# Substitutions in a nanobody directed at somatic embryogenesis receptor kinase 1

The target, from the plant protein somatic embryogenesis receptor kinase 1: MGSLSRLILSHNPLGGKIPESLGKLGNLFALELQGNGLSGEIPKEPTEAKNLGIVKLSENGLSGEIPEGILNLENLKEFDVSRNELSGKIPRYKIKLSASSFAGNPGLCGDPLAPCNN

The starting binder, a 120-residue nanobody: QVQLQESGGGLVQAGGSLRLSCAASGSTLNLYLMGWYRQAPGKEREQVAGIFGGDPYNYADSVKGRFTISRDNDTVYLQMNSLKPEDTAVYYCAAARILSPSDYDNGLYWGQGTQVTVSS

Predicted structure:
Amino acid sequence: MGSLSRLILSHNPLGGKIPESLGKLGNLFALELQGNGLSGEIPKEPTEAKNLGIVKLSENGLSGEIPEGILNLENLKEFDVSRNELSGKIPRYKIKLSASSFAGNPGLCGDPLAPCNN
Amino acid sequence: QVQLQESGGGLVQAGGSLRLSCAASGSTLNLYLMGWYRQAPGKEREQVAGIFGGDPYNYADSVKGRFTISRDNDTVYLQMNSLKPEDTAVYYCAAARILSPSDYDNGLYWGQGTQVTVSS
């Protein structure tokens, strides 16, 4: 395993959307963008960021559904999308995550949150 | 430490053009995310455009087709054409560094801002 890297920009007025090109960083281990006023959707499965183990995107204005590919990254250890505007059913995932990782998204449903209203 | 030096702001008539530059200096290795933001009086700072590596992204809807972000090494540019009074704002350069595994410091840096004023 080569040297792993981190992108830590938490609690800044970054704004805008998450760049899709972040998936090209094959050695990225930690992505910490919490508290940045980000908007738009979480990019779909990062094709080259296979080493990503920490994803912290809480306290933004992110919308849309959580991509299944991010939740099923083979090295994922920590995931937090709390306090956003995400919606839809939480995809199946392999690691153990508590409700706190998803809380504060009124449109989200499904384990570990309350079931979706059919 | 990364320092960002902005230039190219000023007063311009509506319909005119300006080119903003932002040169990064200091510990500039791994500056992958760069971009331009602006803040008009009484408004929140908004992203105008970003560039990741060499790939532009996230142009604000209000500037699409008129503004172009580009990058040459550690210098990022914003070409602003067909300027409107609504583009009047302080424009800020931002840059982010990809950090090593043991480095937990925030990797985001901001310039001091440059005023762009578009008169009718």

The site ran from a strand at target residues S5 to I8, through loops carrying L9, N12, L14, K17 and P19, to a short helix with S21, L22 and K24, followed by L25. The nanobody's CDR3 lay along the strand and hydrogen-bonded to its backbone, while CDR2 covered P19 and the helix. Framework residues met the loop around the target's L14, and CDR1 reached L25.

Numbering is sequential along each chain, with no antibody scheme applied, and every substitution is in the binder. All structures and binding effects here were computed rather than measured, and could be mistaken.

## F52L+P101I+N106D

F52L+P101I+N106D was evaluated for its effect on binding, and the prediction was neutral. In CDR2, L52 kept the phenylalanine's contacts with the target's S21 and L22 but gave up P19 and L25. In CDR3, I101 added a main-chain hydrogen bond with the target's L4 and reached F29. D106 rested against the target's I8, losing the asparagine's bonds to S10 and N12, and binder G107 lost its backbone bond to I8. Gains and losses may have cancelled, and the starting design stayed.

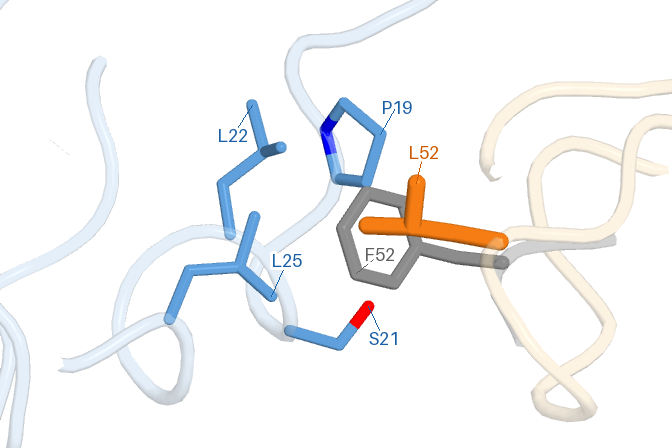
F52L beside target P19, S21, L22 and L25, with the old side chain gray, the new one orange and the target's residues blue. Throughout, dashed lines are the polar contacts of just the one model drawn; the discussion ignores those that don't recur across predictions.

## R97K+N106K

Between the starting design and the R97K+N106K variant, neither was predicted to be the better binder. Position 97 in CDR3 only grazed the target's R6 and L7, whether arginine or lysine. K106 made no lasting contact, so the asparagine's hydrogen bonds seemed dispensable here. Neither substitution was kept.

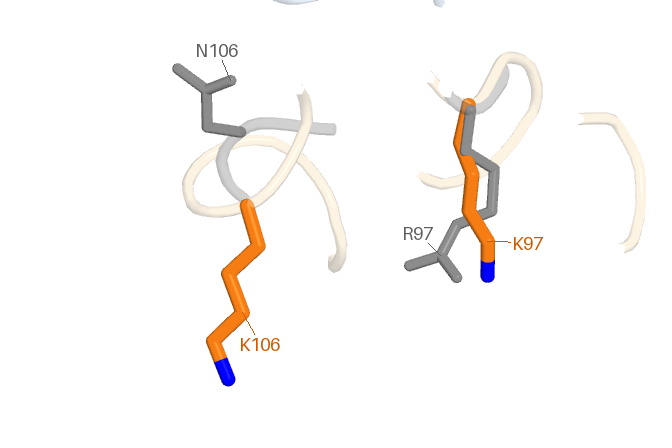
N106K and R97K, with the old binder laid onto the new pose and no target residue near enough to draw.

## F52V+Y104D

F52V+Y104D on the target: probable impairment, by prediction. The variant could not be placed reliably, leaving only the old contacts to reason from. Valine may have been too short for the surface around the target's S21 and L22. In CDR3, Y104 had both lain against and hydrogen-bonded to the target's R6, and aspartate, despite its complementary charge, offers no such broad face.

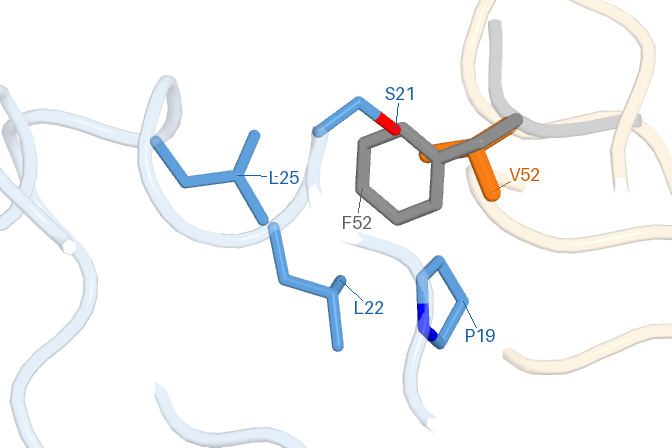
F52V with target P19, S21, L22 and L25.

## L33I+D55W

For L33I+D55W, the computed call on binding was strongly unfavorable. No dependable complex emerged. L33 in CDR1 had only brushed the target's L9 and P19, whereas D55 in CDR2 had formed a salt bridge with the target's K24. Trading that charge for a bulky indole is the likelier cause, though the two substitutions were not separated.

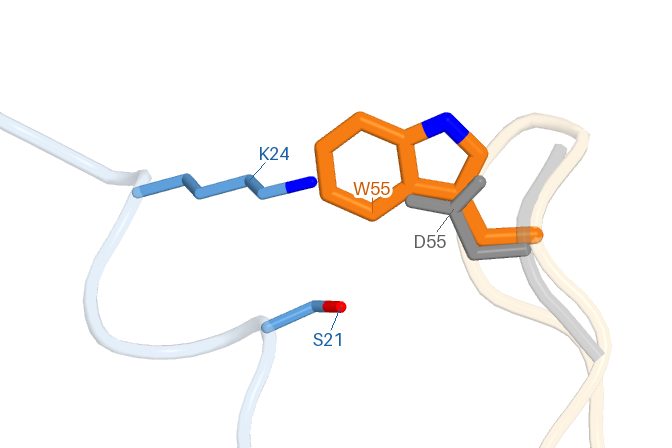
D55W near target S21 and K24, with the variant laid onto the earlier design's pose.

## P101K+G107L

Of the best design so far and the P101K+G107L variant, the former was predicted to bind far better. The variant's position on the target was uncertain. Lysine at 101 would put positive charge near the target's R6 and the nonpolar L4. G107 had made a main-chain hydrogen bond with the target's I8, and a side chain there might obstruct so close an approach.

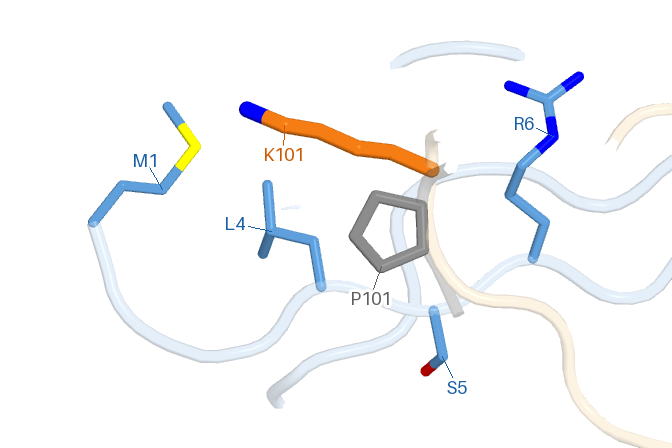
P101K with target M1, L4, S5 and R6.

## L29F+D55I

L29F+D55I on the target: a large predicted impairment. Again there was no trustworthy model of the complex. L29 in CDR1 had no regular contact to lose, although phenylalanine could have disturbed the loop. Isoleucine at 55, like tryptophan, could not pair with the target's K24, which strengthened the suspicion that the salt bridge mattered.

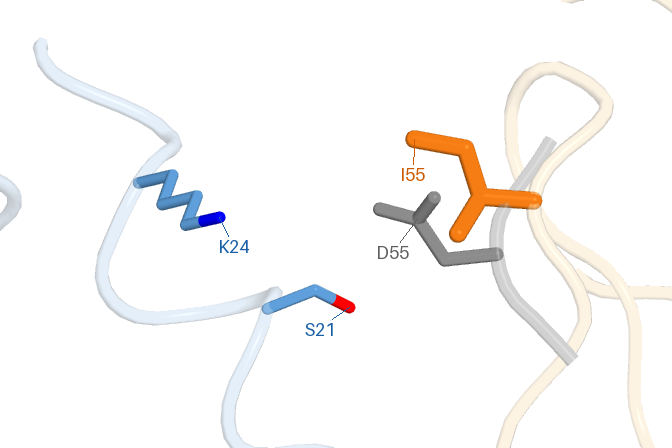
D55I beside target S21 and K24.

## Y57N+N106I+L108Q

Y57N+N106I+L108Q was assessed, and the predicted effect on binding was unfavorable. Its placement was unresolved. Y57 in CDR2 had rested on the target's P19, and L108 in CDR3 on the target's L9, N12 and L14. Making both polar plausibly weakened those largely hydrophobic contacts. N106I removed hydrogen bonds too, but earlier variants had lost them without apparent cost.

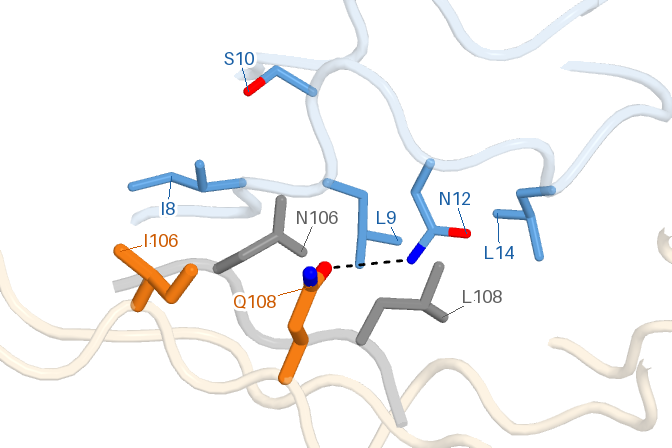
L108Q and N106I among target I8, L9, S10, N12 and L14.

## N106L+G107S+L108T

Set against N106L+G107S+L108T, the best design so far was the better predicted binder by a wide margin. The variant altered three consecutive CDR3 residues facing the target's I8 to L14 and yielded no convincing arrangement. Serine may have restricted a backbone that needed glycine's freedom, and threonine would offer the target's leucines less nonpolar surface. The starting design remained in place.

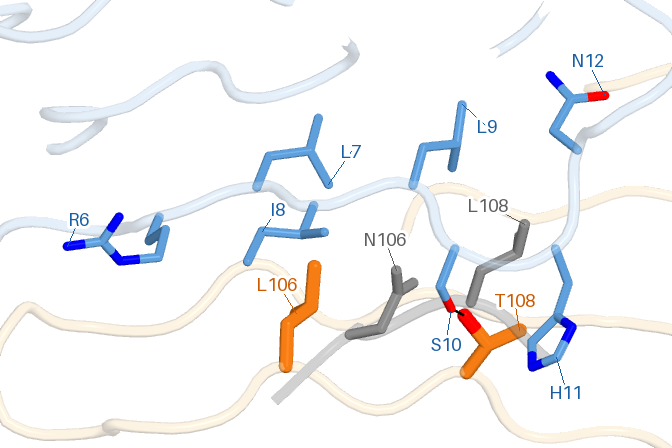
N106L and L108T along the target stretch from R6 to N12.

## Y32K+I98V+L99V

Y32K+I98V+L99V on the target: a large predicted improvement. In CDR3, I98 had touched only the target's L7, but the smaller V98 met S5, R6 and L7. V99 kept the main-chain bond and contact with the target's R6 while releasing I8. Valine favors extended backbones, so the pair may have settled more snugly along the strand. K32 in CDR1 touched the target's L25, as the tyrosine had. No substitution can be credited alone, and all three were carried forward.

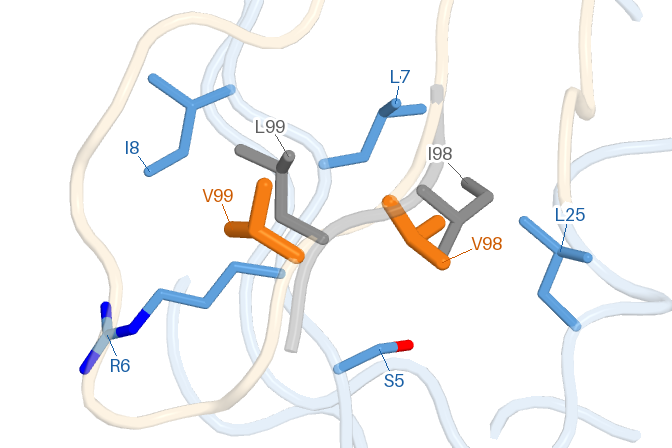
I98V and L99V with target S5, R6, L7, I8 and L25.

## F52L

F52L was evaluated alone on this new background, and the prediction for binding was favorable. As before, leucine held the target's S21 and L22 and let go of P19 and L25. Binder L33 gained contact with the target's L7, while binder N58 lost its contact with G16. The contacts do not readily explain the gain, though a smaller side chain may have let neighboring loops seat better. F52L was kept.

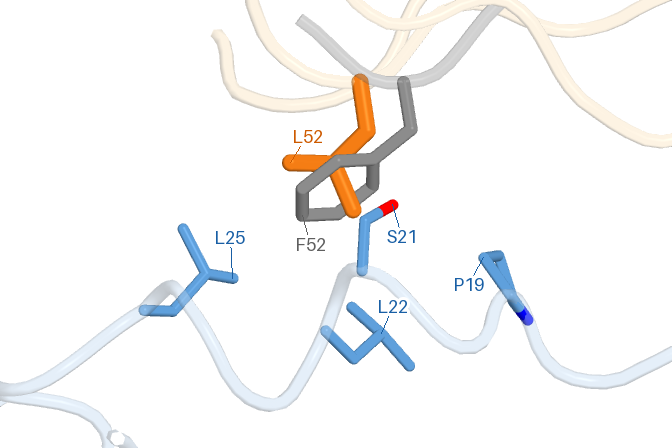
F52L against target P19, S21, L22 and L25.

## Y57F+P101T+Y104W

Comparing the Y57F+P101T+Y104W variant with the best design so far, the prediction strongly preferred the latter. F57 still lay on the target's P19, and T101 extended from L4 to S5 and F29. W104 stayed against the target's R6 but lacked the tyrosine's hydrogen bond. That loss may have contributed, as might threonine's hydroxyl among nonpolar neighbors, but the contacts changed little for so large a drop.

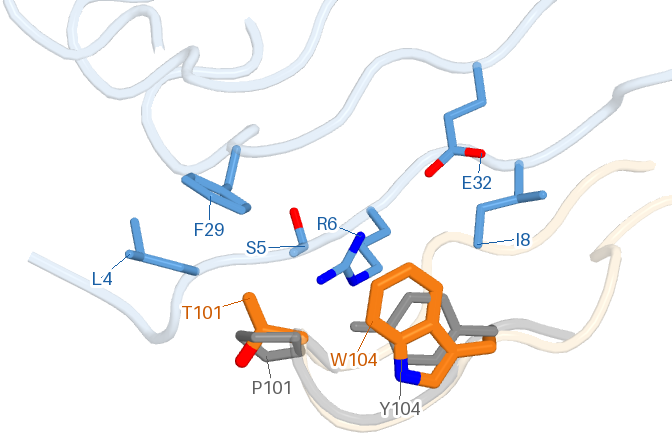
P101T and Y104W with target L4, S5, R6, I8, F29 and E32.

## N58Y+G107Q

N58Y+G107Q on the target: probably a severe impairment, as modelled. Y58 in CDR2 still touched the target's K17 but lost the asparagine's hydrogen bond to its backbone. Q107 only skimmed the target's I8 and L9, without glycine's main-chain bond. Framework Y37 also lost its bond to the backbone of target L14, suggesting that the larger side chains had shifted the binder.

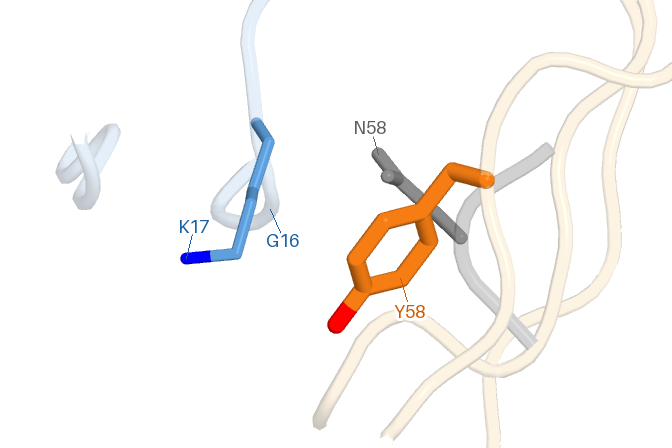
N58Y beside target G16 and K17.

## V98Y+G107W

V98Y+G107W drew a strongly unfavorable prediction for binding. The complex could not be modelled with confidence. Both substitutions put large rings where small residues had sat tight against the target's strand, V98 at S5 to L7 and G107 at I8. Crowding is the natural inference, at either position or both.

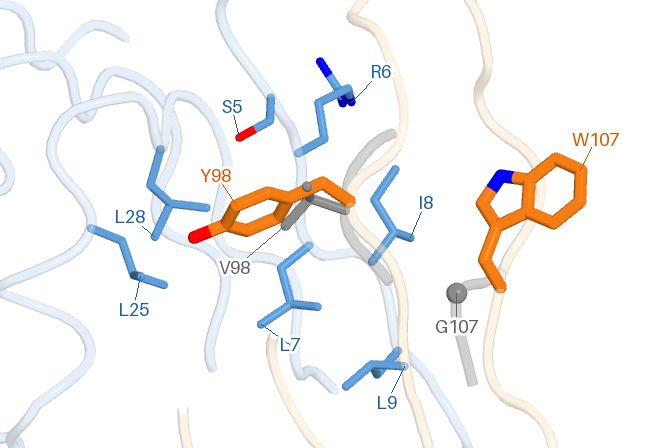
V98Y and G107W with target S5 to L9, L25 and L28.

## L52I+D105V

Between L52I+D105V and the best design so far, the variant was expected to bind far less well. It found no well-defined placement. Isoleucine, like the valine tried earlier at 52, branches next to the backbone and may fit poorly against the target's S21 and L22. D105 in CDR3 had scarcely reached the target's I8, but could have supported the loop's shape.

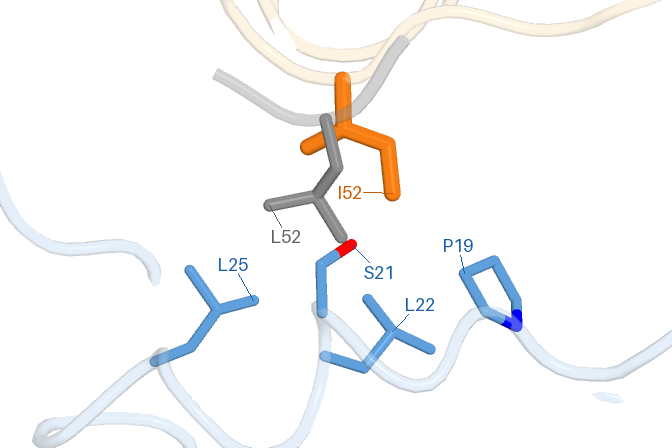
L52I with target P19, S21, L22 and L25.

## L31I+P101L

L31I+P101L on the target: probable improvement in computed binding. L101 retained proline's contact with the target's L4 and backbone hydrogen bond to R6, and added S5 and F29. Threonine had reached the same residues in a losing variant, so any benefit may lie in leucine's larger, wholly nonpolar side chain. Position 31 in CDR1 stayed clear of the target, though an indirect contribution cannot be excluded. Both were carried forward.

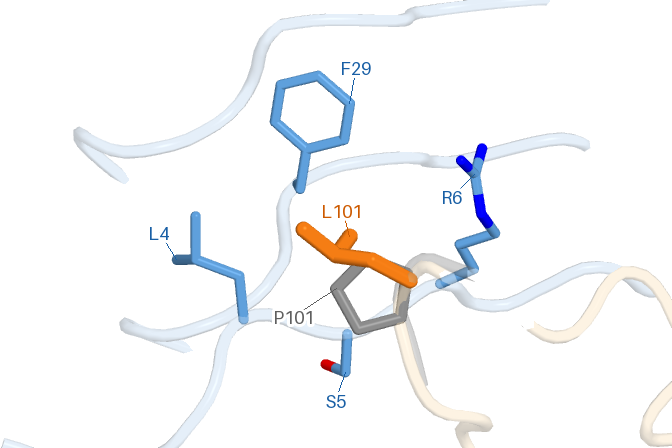
P101L with target L4, S5, R6 and F29.

## K32E+Y57N+V99I

When K32E+Y57N+V99I was evaluated, the predicted effect on binding was strongly unfavorable. Each new residue kept its predecessor's partner on the target: E32 with L25, N57 with P19 and I99 with R6. Elsewhere, binder Y37 lost its bond to the target's L14 backbone, and V98 its contact with R6. The charge reversal, the missing ring or the extra bulk could be responsible, and the contacts do not say which.

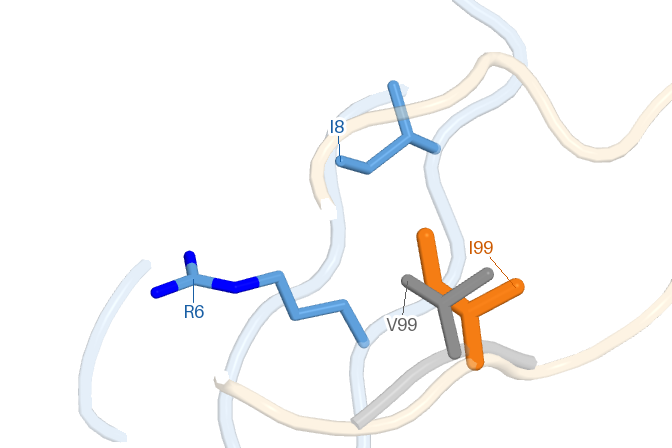
V99I next to target R6 and I8.

## N106Y

Of the best design so far and the N106Y variant, neither came out ahead in predicted binding. Tyrosine lay against the target's I8, abandoning L9 and the hydrogen bonds to S10 and N12, while small contacts came and went elsewhere. This single substitution supported the view that those bonds were not essential. It was not adopted.

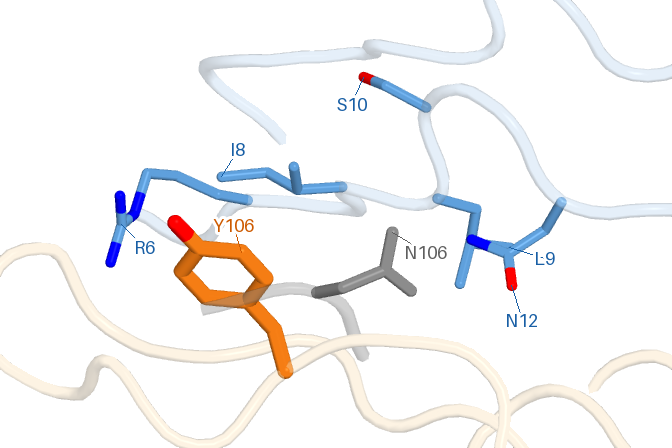
N106Y with target R6, I8, L9, S10 and N12.

## The final design and what this target favors

The best design overall carried L31I+Y32K+F52L+I98V+L99V+P101L. It had a confidently modelled interface and was predicted to bind far better than the start.

Its sequence: QVQLQESGGGLVQAGGSLRLSCAASGSTLNIKLMGWYRQAPGKEREQVAGILGGDPYNYADSVKGRFTISRDNDTVYLQMNSLKPEDTAVYYCAAARVVSLSDYDNGLYWGQGTQVTVSS

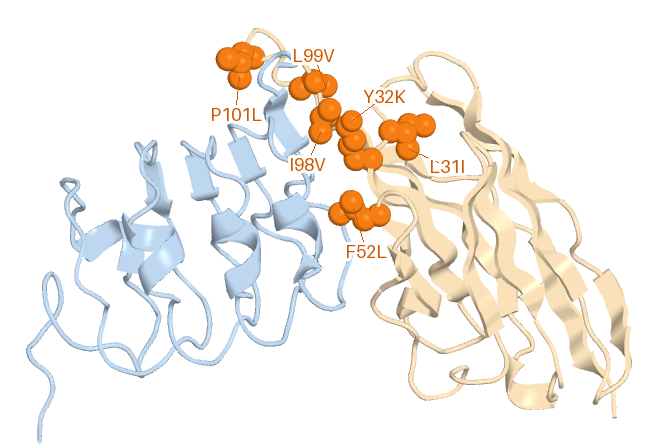
The whole final complex, with the target pale blue, the binder pale orange and side chains differing from the start as orange spheres.

The predictions favored a CDR3 lying close along the target's strand, with main-chain bonds from binder 99 to R6 and from binder 107 to I8. That went with compact valines at 98 and 99, introduced together with K32, and glycine at 107. Every variant replacing that glycine fared much worse, although each carried other changes. Around the strand, the preferred residues were leucine at 101 for the target's L4 and F29, tyrosine at 104 for R6, and leucine at 108 for N12 and L14. Position 106 tolerated acidic, basic and aromatic residues.

In CDR2, leucine at 52, facing the target's S21 and L22, was the only improvement shown in isolation. On evidence from combined substitutions, the predictions also favored keeping D55 for the target's K24, Y57 over P19 and N58 at the K17 backbone, with framework Y37 bonded to the target's L14. They argued against bulk at 98 and 107, valine or isoleucine at 52, polar side chains at 101 and 108, and loss of the negative charge at 55.